Researcher: How does a small helical binder grip a surface where alanine, methionine and leucine lie among charged side chains? The target is coactosin-like protein: MVAVDKEGLNAAYENVRDDKSDETWATFGYDDSNQVVHLKSGVNYDEFLEELKDDERLYGFVRIESGDELSKRAKFVLVAWVGENLSAMKKAKVGTDKSSVKAVLKNFAVEILTGEKDELELEHVKKVVQKAGGANYGTGQH

The starting minibinder is: QSEIEKELKRLEKVVERLFKLIKANQEKKDEEIEAFLAESVDAAEKIEEKLEAMLRKQKKKKGGNQ

Folding the sequences together gives this model.
């Protein structure tokens, strides 16, 4: 199991969930000891997409507004980013390490494992979230 | 290319297939398959580490004979 900075991850996660915070995303990645730690947070979705490099791996926790104008709700997405230029082993480890990250980032509507920025285009993500609206993909376990 | 490098390339192809299975399983959310894939990736990682260590040892011997 990968080591995770639980306090750092949880603090950034709670800020993105907090309706009073302007933060809409946070990224988490591997440090020099291969521990998953909080890297950055931000307010603009385009800046989140700029963090996703072809030679990098990271997780993202993202706040998405879903629904029509009269019933908009915040929905949350877990992104597992696997840059296209990564070795096959690094890509696979992101996928299998995700369970340790989900143990801390517990509540979200959708998870997306991808190396294609087109799959993370904002309007596409909104559609994915709407499509999943009747199903909960987060663990929610206590 | 050494035989060790050929083995590393073969292992890479196995891990590529494991990654495809990980992606396919994320929609199913089958916990038993998820655990099997995680164990398989861990085993592949240990093999990779061993092969890389053997390759470093092989190159060190060639350099040390100069």
């Amino acid at each position: 199991m990968v080591a995770v900075d639980k306090e750092g991850l949880n603090a950034a996660y709670e800020n993105v969930r907090d309706d009073k915070s302007d933060e809409t995303w946070a990224t988490f990645g591997y440090d020099d000891s291969n521990q998953v730690v909080h890297l950055k947070s931000g307010v603009n979705y385009d800046e989140f997409l700029e963090e996703l490099k072809d030679d990098e791996r990271l997780y993202g926790f993202v706040r998405i507004e879903s629904g029509d104008e009269l019933s908009k709700r915040a929905k949350f997405v877990l992104v597992a980013w696997v840059g296209e230029n990564l070795s096959a082993m690094k890509k696979a480890k992101v996928g299998t390490d995700k369970s340790s990250v989900k143990a801390v980032l517990k509540n979200f509507a959708v998870e997306i494992l991808t190396g294609e920025k087109d799959e993370l285009e904002l309007e596409h993500v909104k559609k994915v979230v709407q499509k999943a609206g009747g199903a909960n993909y987060g663990t929610g376990q206590h | 290319q050494s035989e060790i490098e050929k083995e590393l390339k073969r292992l890479e192809k196995v891990v590529e297939r494991l990654f495809k299975l990980i992606k396919a399983n994320q929609e199913k959310k089958d916990e038993e398959i998820e655990a099997f894939l995680a164990e398989s990736v861990d085993a592949a990682e240990k093999i990779e580490e061993k092969l890389e260590a053997m390759l470093r040892k092989q190159k060190k011997k060639k350099g040390g004979n100069q």

Modeller: It has to cover the nonpolar groups while accommodating the charges. Its two helices lie against target residues A88 to K98, reaching E111 and L113 on a nearby strand. All structures and binding effects here are model predictions, and experiments could disagree. Each trial is compared with the best design so far, the reference, and every replacement is in the binder.

Researcher: Q26, in helix 1, rests on target L113 and hydrogen-bonds to its backbone. Before I order Q26Y, does it hurt binding?

Modeller: No, the prediction is essentially neutral. Tyrosine contacts target K98, E111, I112 and L113 and hydrogen-bonds to E111, while binder E34 pairs with K98. These gains may only offset the lost backbone bond.

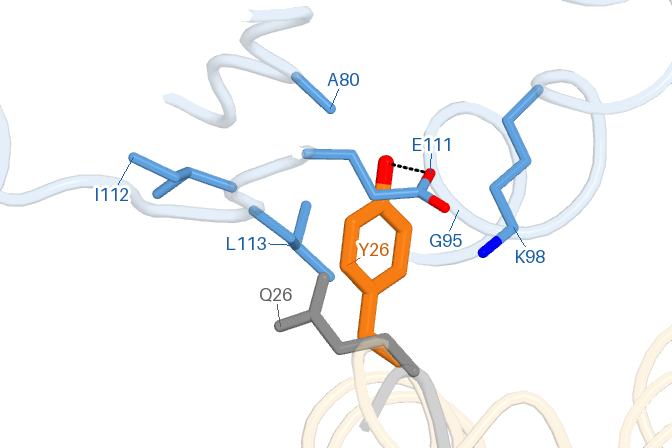
Q26Y near target K98, E111 and L113, with the old side chain gray, the new orange and target residues blue. Each close-up shows one of several predicted models, with close polar atoms joined by dashes; the text counts only contacts that most of the models share.

Researcher: True or false: Q26E, replacing that same glutamine, costs binding.

Modeller: False; predicted binding improves, and this becomes the reference. Glutamate stays on target L113, though binder K23 slips away from it. A new salt bridge to target K98 probably outweighs repulsion from nearby E111.

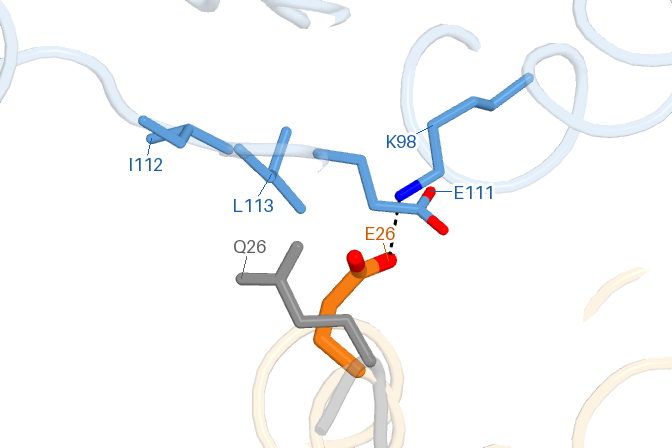
Q26E with target K98, E111 and L113.

Researcher: E49, in helix 2, has no steady target contact. Does E49N sacrifice binding strength?

Modeller: No, modelled strength is preserved. Asparagine makes no lasting contact either.

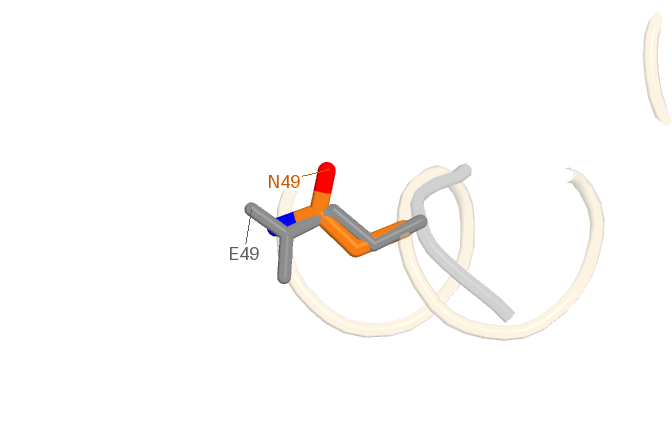
E49N, with no target residue close enough to draw.

Researcher: E26 pairs with target K98, and A38, in helix 2, sits on target T96. Do E26Q and A38G together hurt?

Modeller: Yes, predicted binding suffers. Both new residues only graze the target, although binder K23 regains L113 and binder D42 pairs with target K93. Losing the K98 bridge probably matters, and glycine, which favors helices less, may add to the cost.

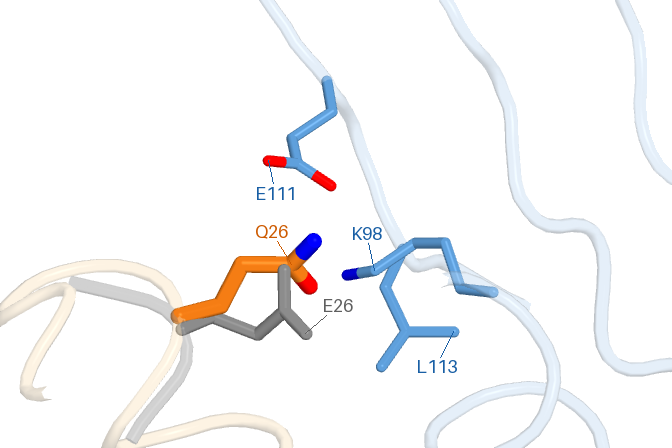
E26Q with target K98, E111 and L113.

Researcher: K20 in helix 1 and E31 in helix 2 lack steady target contacts. True or false: K20R with E31P costs binding.

Modeller: False; predicted binding is retained. Neither engages the target, and contacts gained by binder K23, K29 and D42 bring no clear benefit. Proline is probably tolerated because it falls near the helix's start.

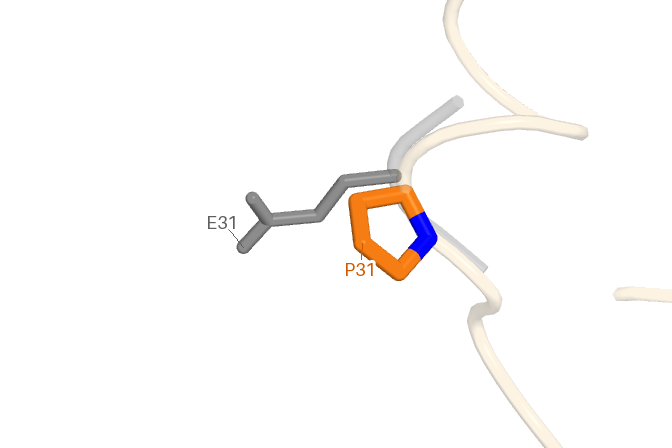
E31P, with no target residue within drawing range.

Researcher: K23, in helix 1, now only brushes target L113. Does K23R sacrifice strength?

Modeller: No, computed strength holds. Arginine is another long, positive side chain and brushes L113 just as lightly.

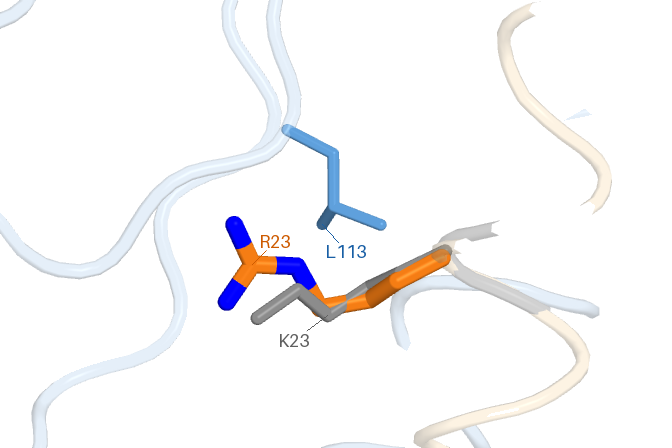
K23R beside target L113.

Researcher: F19, in helix 1, lies against target K91, A92 and L113, while L37, in helix 2, grazes T96. Before I order F19N with L37I, do they hurt?

Modeller: Yes, predicted binding suffers badly, and the binder has no reliable placement. I suspect the loss of the large nonpolar ring, but this pair cannot separate the replacements.

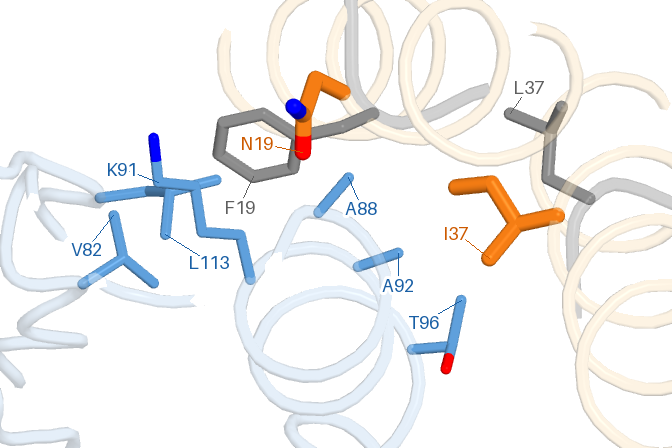
F19N and L37I laid onto the reference pose, near target K91, A92, T96 and L113.

Researcher: E45, in helix 2, contacts target M89 and forms a salt bridge with K93. True or false: E45W costs binding.

Modeller: True, modelled binding weakens. Tryptophan still touches both residues but cannot pair with the lysine's charge, and bulk apparently does not compensate.

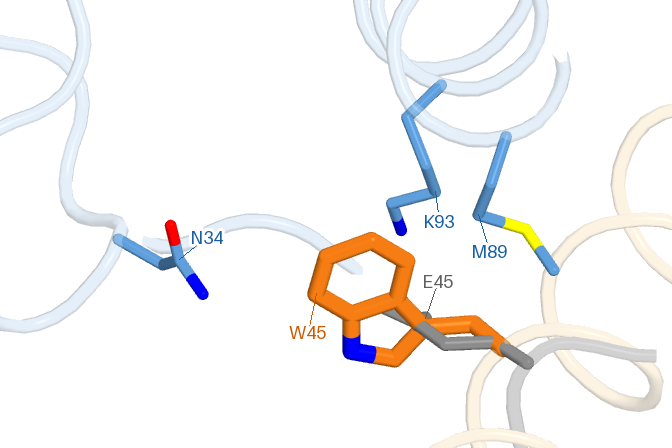
E45W with target M89 and K93.

Researcher: F19L replaces the ring on target K91, A92 and L113, and E26R replaces the partner of target K98. Do they sacrifice strength?

Modeller: Yes, heavily, in the prediction, with no dependable pose left. Leucine may fill the space poorly, and arginine would put a positive charge beside K98. Either could be responsible.

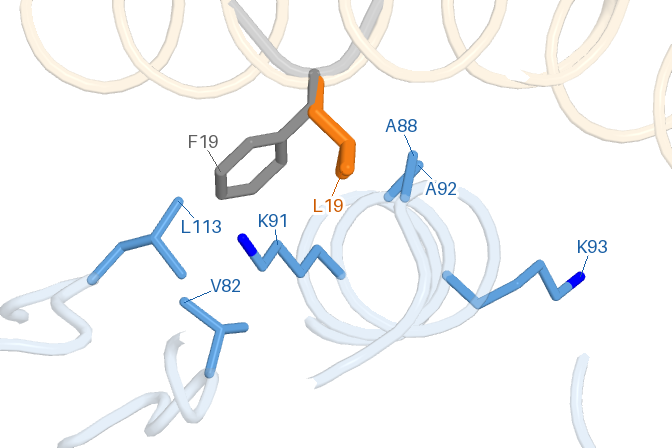
F19L laid onto the reference pose, near target K91, A92 and L113.

Researcher: In helix 2, A38 sits on target T96 and A44 skims M89. Would A38R with A44K hurt?

Modeller: Yes, predicted binding falls sharply and the docking becomes uncertain. Two long, positive side chains may crowd the interface or be repelled by the target's lysines.

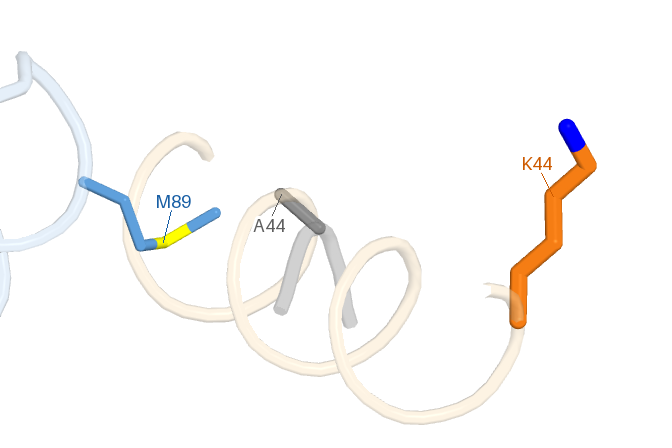
A44K laid onto the reference pose, beside target M89.

Researcher: E16, in helix 1, touches target A88, and E48, in helix 2, touches M89. True or false: E16I with E48L costs binding.

Modeller: True, the predicted loss is large, with no trustworthy pose. The nonpolar partners don't explain that. Perhaps removing negative charge matters against this lysine-rich face.

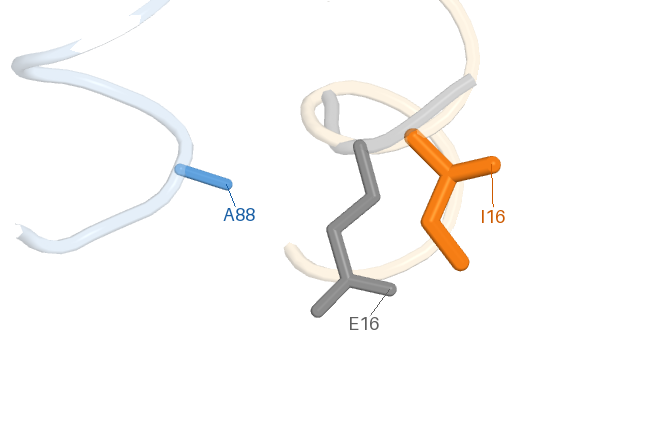
E16I laid onto the reference pose, beside target A88.

Researcher: K23 brushes target L113, and A38 rests on T96. Does K23L with A38I sacrifice strength?

Modeller: No, predicted strength improves, making this the reference. Leucine settles against L113 and isoleucine against T96, while binder I22 loses target G95. Better nonpolar packing is the likely reason, though neither replacement can be credited alone.

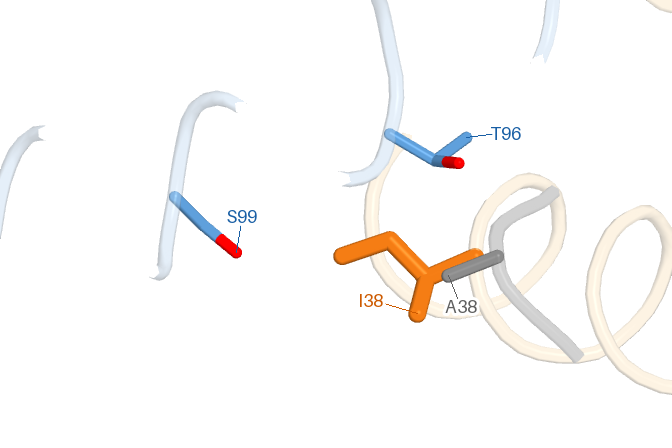
A38I with target T96 and S99.

Researcher: S40 and K62, both in helix 2, have no lasting target contact. Before I order S40A with K62I, do they hurt?

Modeller: No, they are essentially neutral in the model. Both stay clear of the interface.

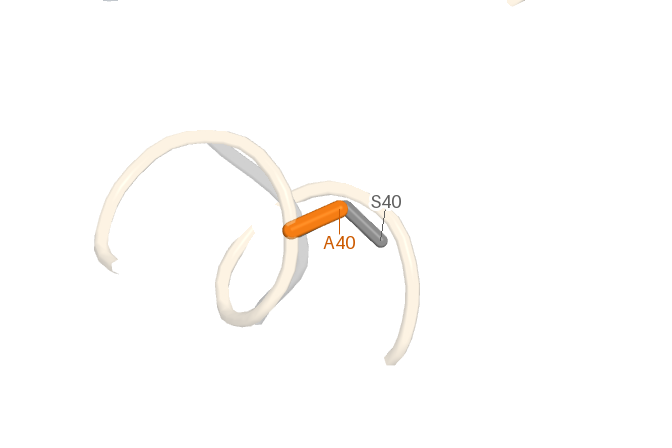
S40A, with no target residue near enough to show.

Researcher: K29, in the loop, grazes target E111, and E45 contacts M89 and pairs with K93. True or false: K29R with E45K costs binding.

Modeller: True, predicted binding drops steeply and no convincing pose remains. K29R keeps its charge, so I suspect E45K, which would turn attraction to K93 into repulsion. That fits E45W, but is not isolated here.

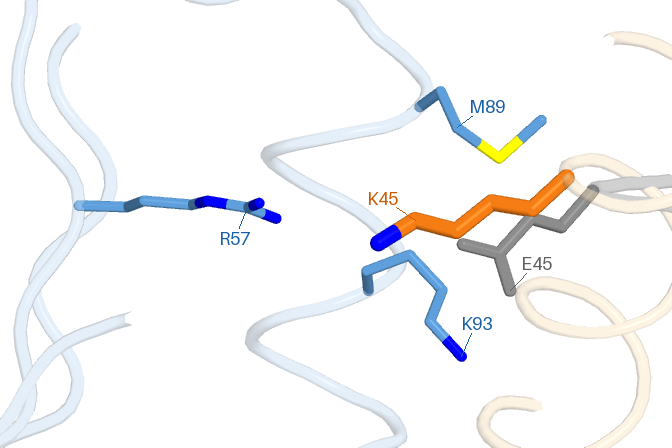
E45K laid onto the reference pose, near target R57, M89 and K93.

Researcher: In this reference, F19 lies on target K91 and A92. Does F19S sacrifice strength?

Modeller: Yes, a great deal of predicted strength. Serine scarcely reaches target A88 and A92, and binder I22 regaining G95 is no rescue. This lone replacement shows that F19 matters, probably because its ring covers alanine and the lysine's hydrocarbon stem.

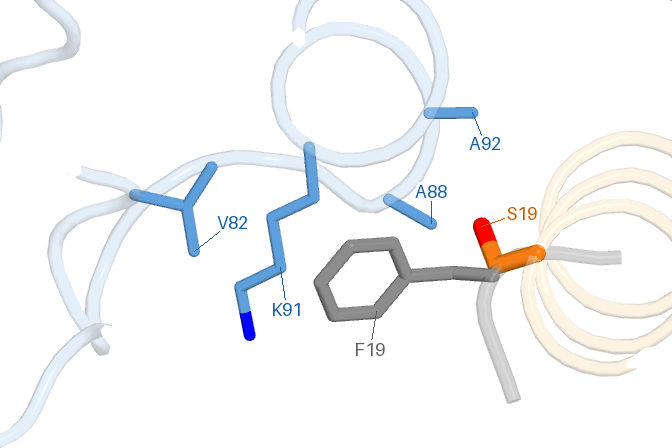
F19S with target V82, A88, K91 and A92.

Researcher: Neither K28, ending helix 1, nor K61, late in helix 2, steadily touches the target. Do K28I and K61G hurt?

Modeller: Yes, predicted binding suffers severely, and the binder's placement is unreliable. The contacts don't explain it; an effect on the binder's own fold is only a guess.

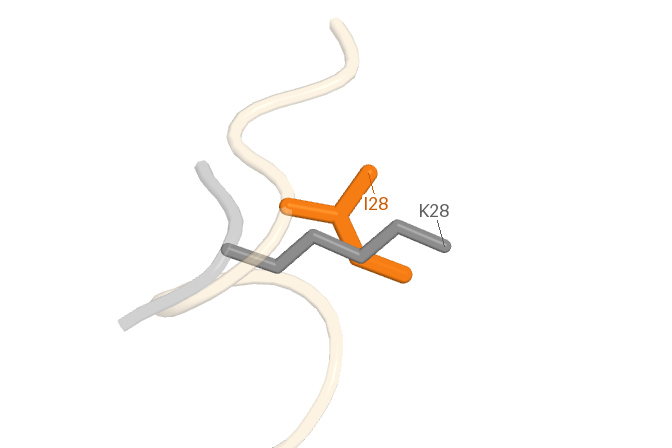
K28I, with no target residue close enough to draw.

Researcher: K20 still has no steady target partner. True or false: K20R alone costs binding.

Modeller: False; computed binding is retained. Arginine keeps the charge and likewise finds no partner.

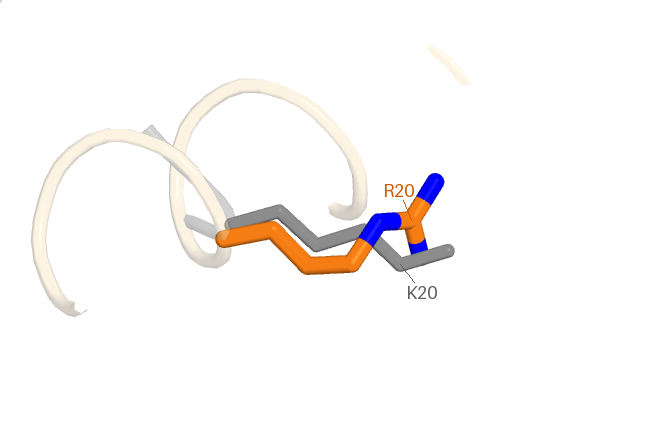
K20R, with no target residue within drawing range.

Researcher: E12, in helix 1, skims target A88, and F19 covers K91 and A92. Does E12F with F19H sacrifice strength?

Modeller: Yes, modelled strength falls greatly. F12 only skims A88, histidine keeps both contacts, and binder E45 loses target M89. A smaller, more polar ring may suit the patch poorly, though E12F could contribute.

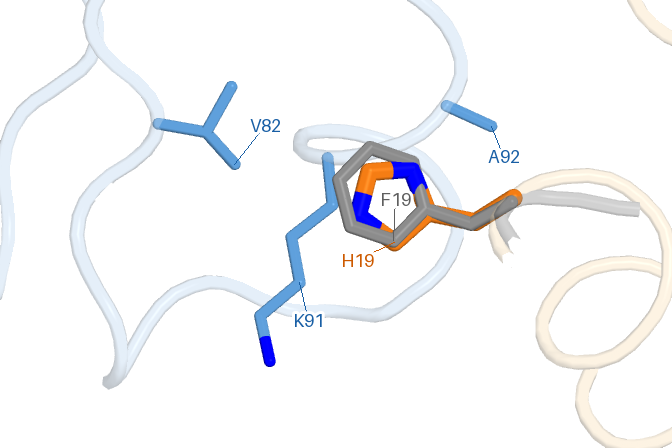
F19H with target V82, K91 and A92.

Researcher: Q58, in helix 2, makes no steady target contact. Before I order Q58E, does it hurt?

Modeller: No, the prediction is about level. Glutamate stays off the target, and binder I22 touches target G95 again without clear benefit.

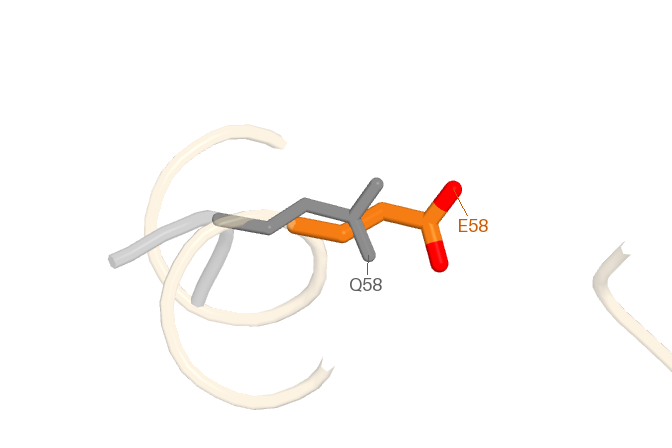
Q58E, with no target residue near enough to show.

Researcher: Which design comes out best overall?

Modeller: The one carrying Q26E, K23L and A38I, which has a confidently modelled interface and better predicted binding than the start: QSEIEKELKRLEKVVERLFKLILANEEKKDEEIEAFLIESVDAAEKIEEKLEAMLRKQKKKKGGNQ

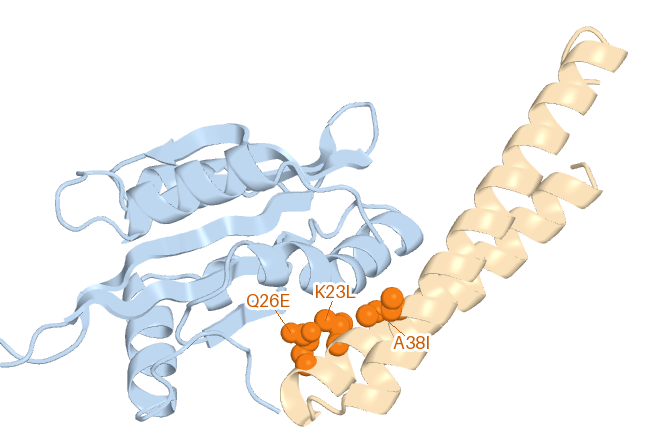
The final complex, target pale blue and binder pale orange, with side chains that differ from the start as orange spheres.

Researcher: What does this target want from a binder?

Modeller: The predictions favor a nonpolar center with acidic side chains facing the target's lysines. Keep phenylalanine at binder position 19, over target K91 and A92, and glutamates at 26 and 45, pairing with K98 and K93. Leucine at 23 and isoleucine at 38, favored as a pair, cover L113 and T96. Binder V15, I22 and V41 complete the nonpolar contact, though no trial probes them.

Avoid small or polar residues at 19 and giving up the negative charge at 26 or 45. On the weaker evidence of paired replacements, avoid positive side chains at 38 and 44, and nonpolar ones at 16 and 48. Positions off the interface mostly tolerate change, but K28I with K61G warns against assuming so.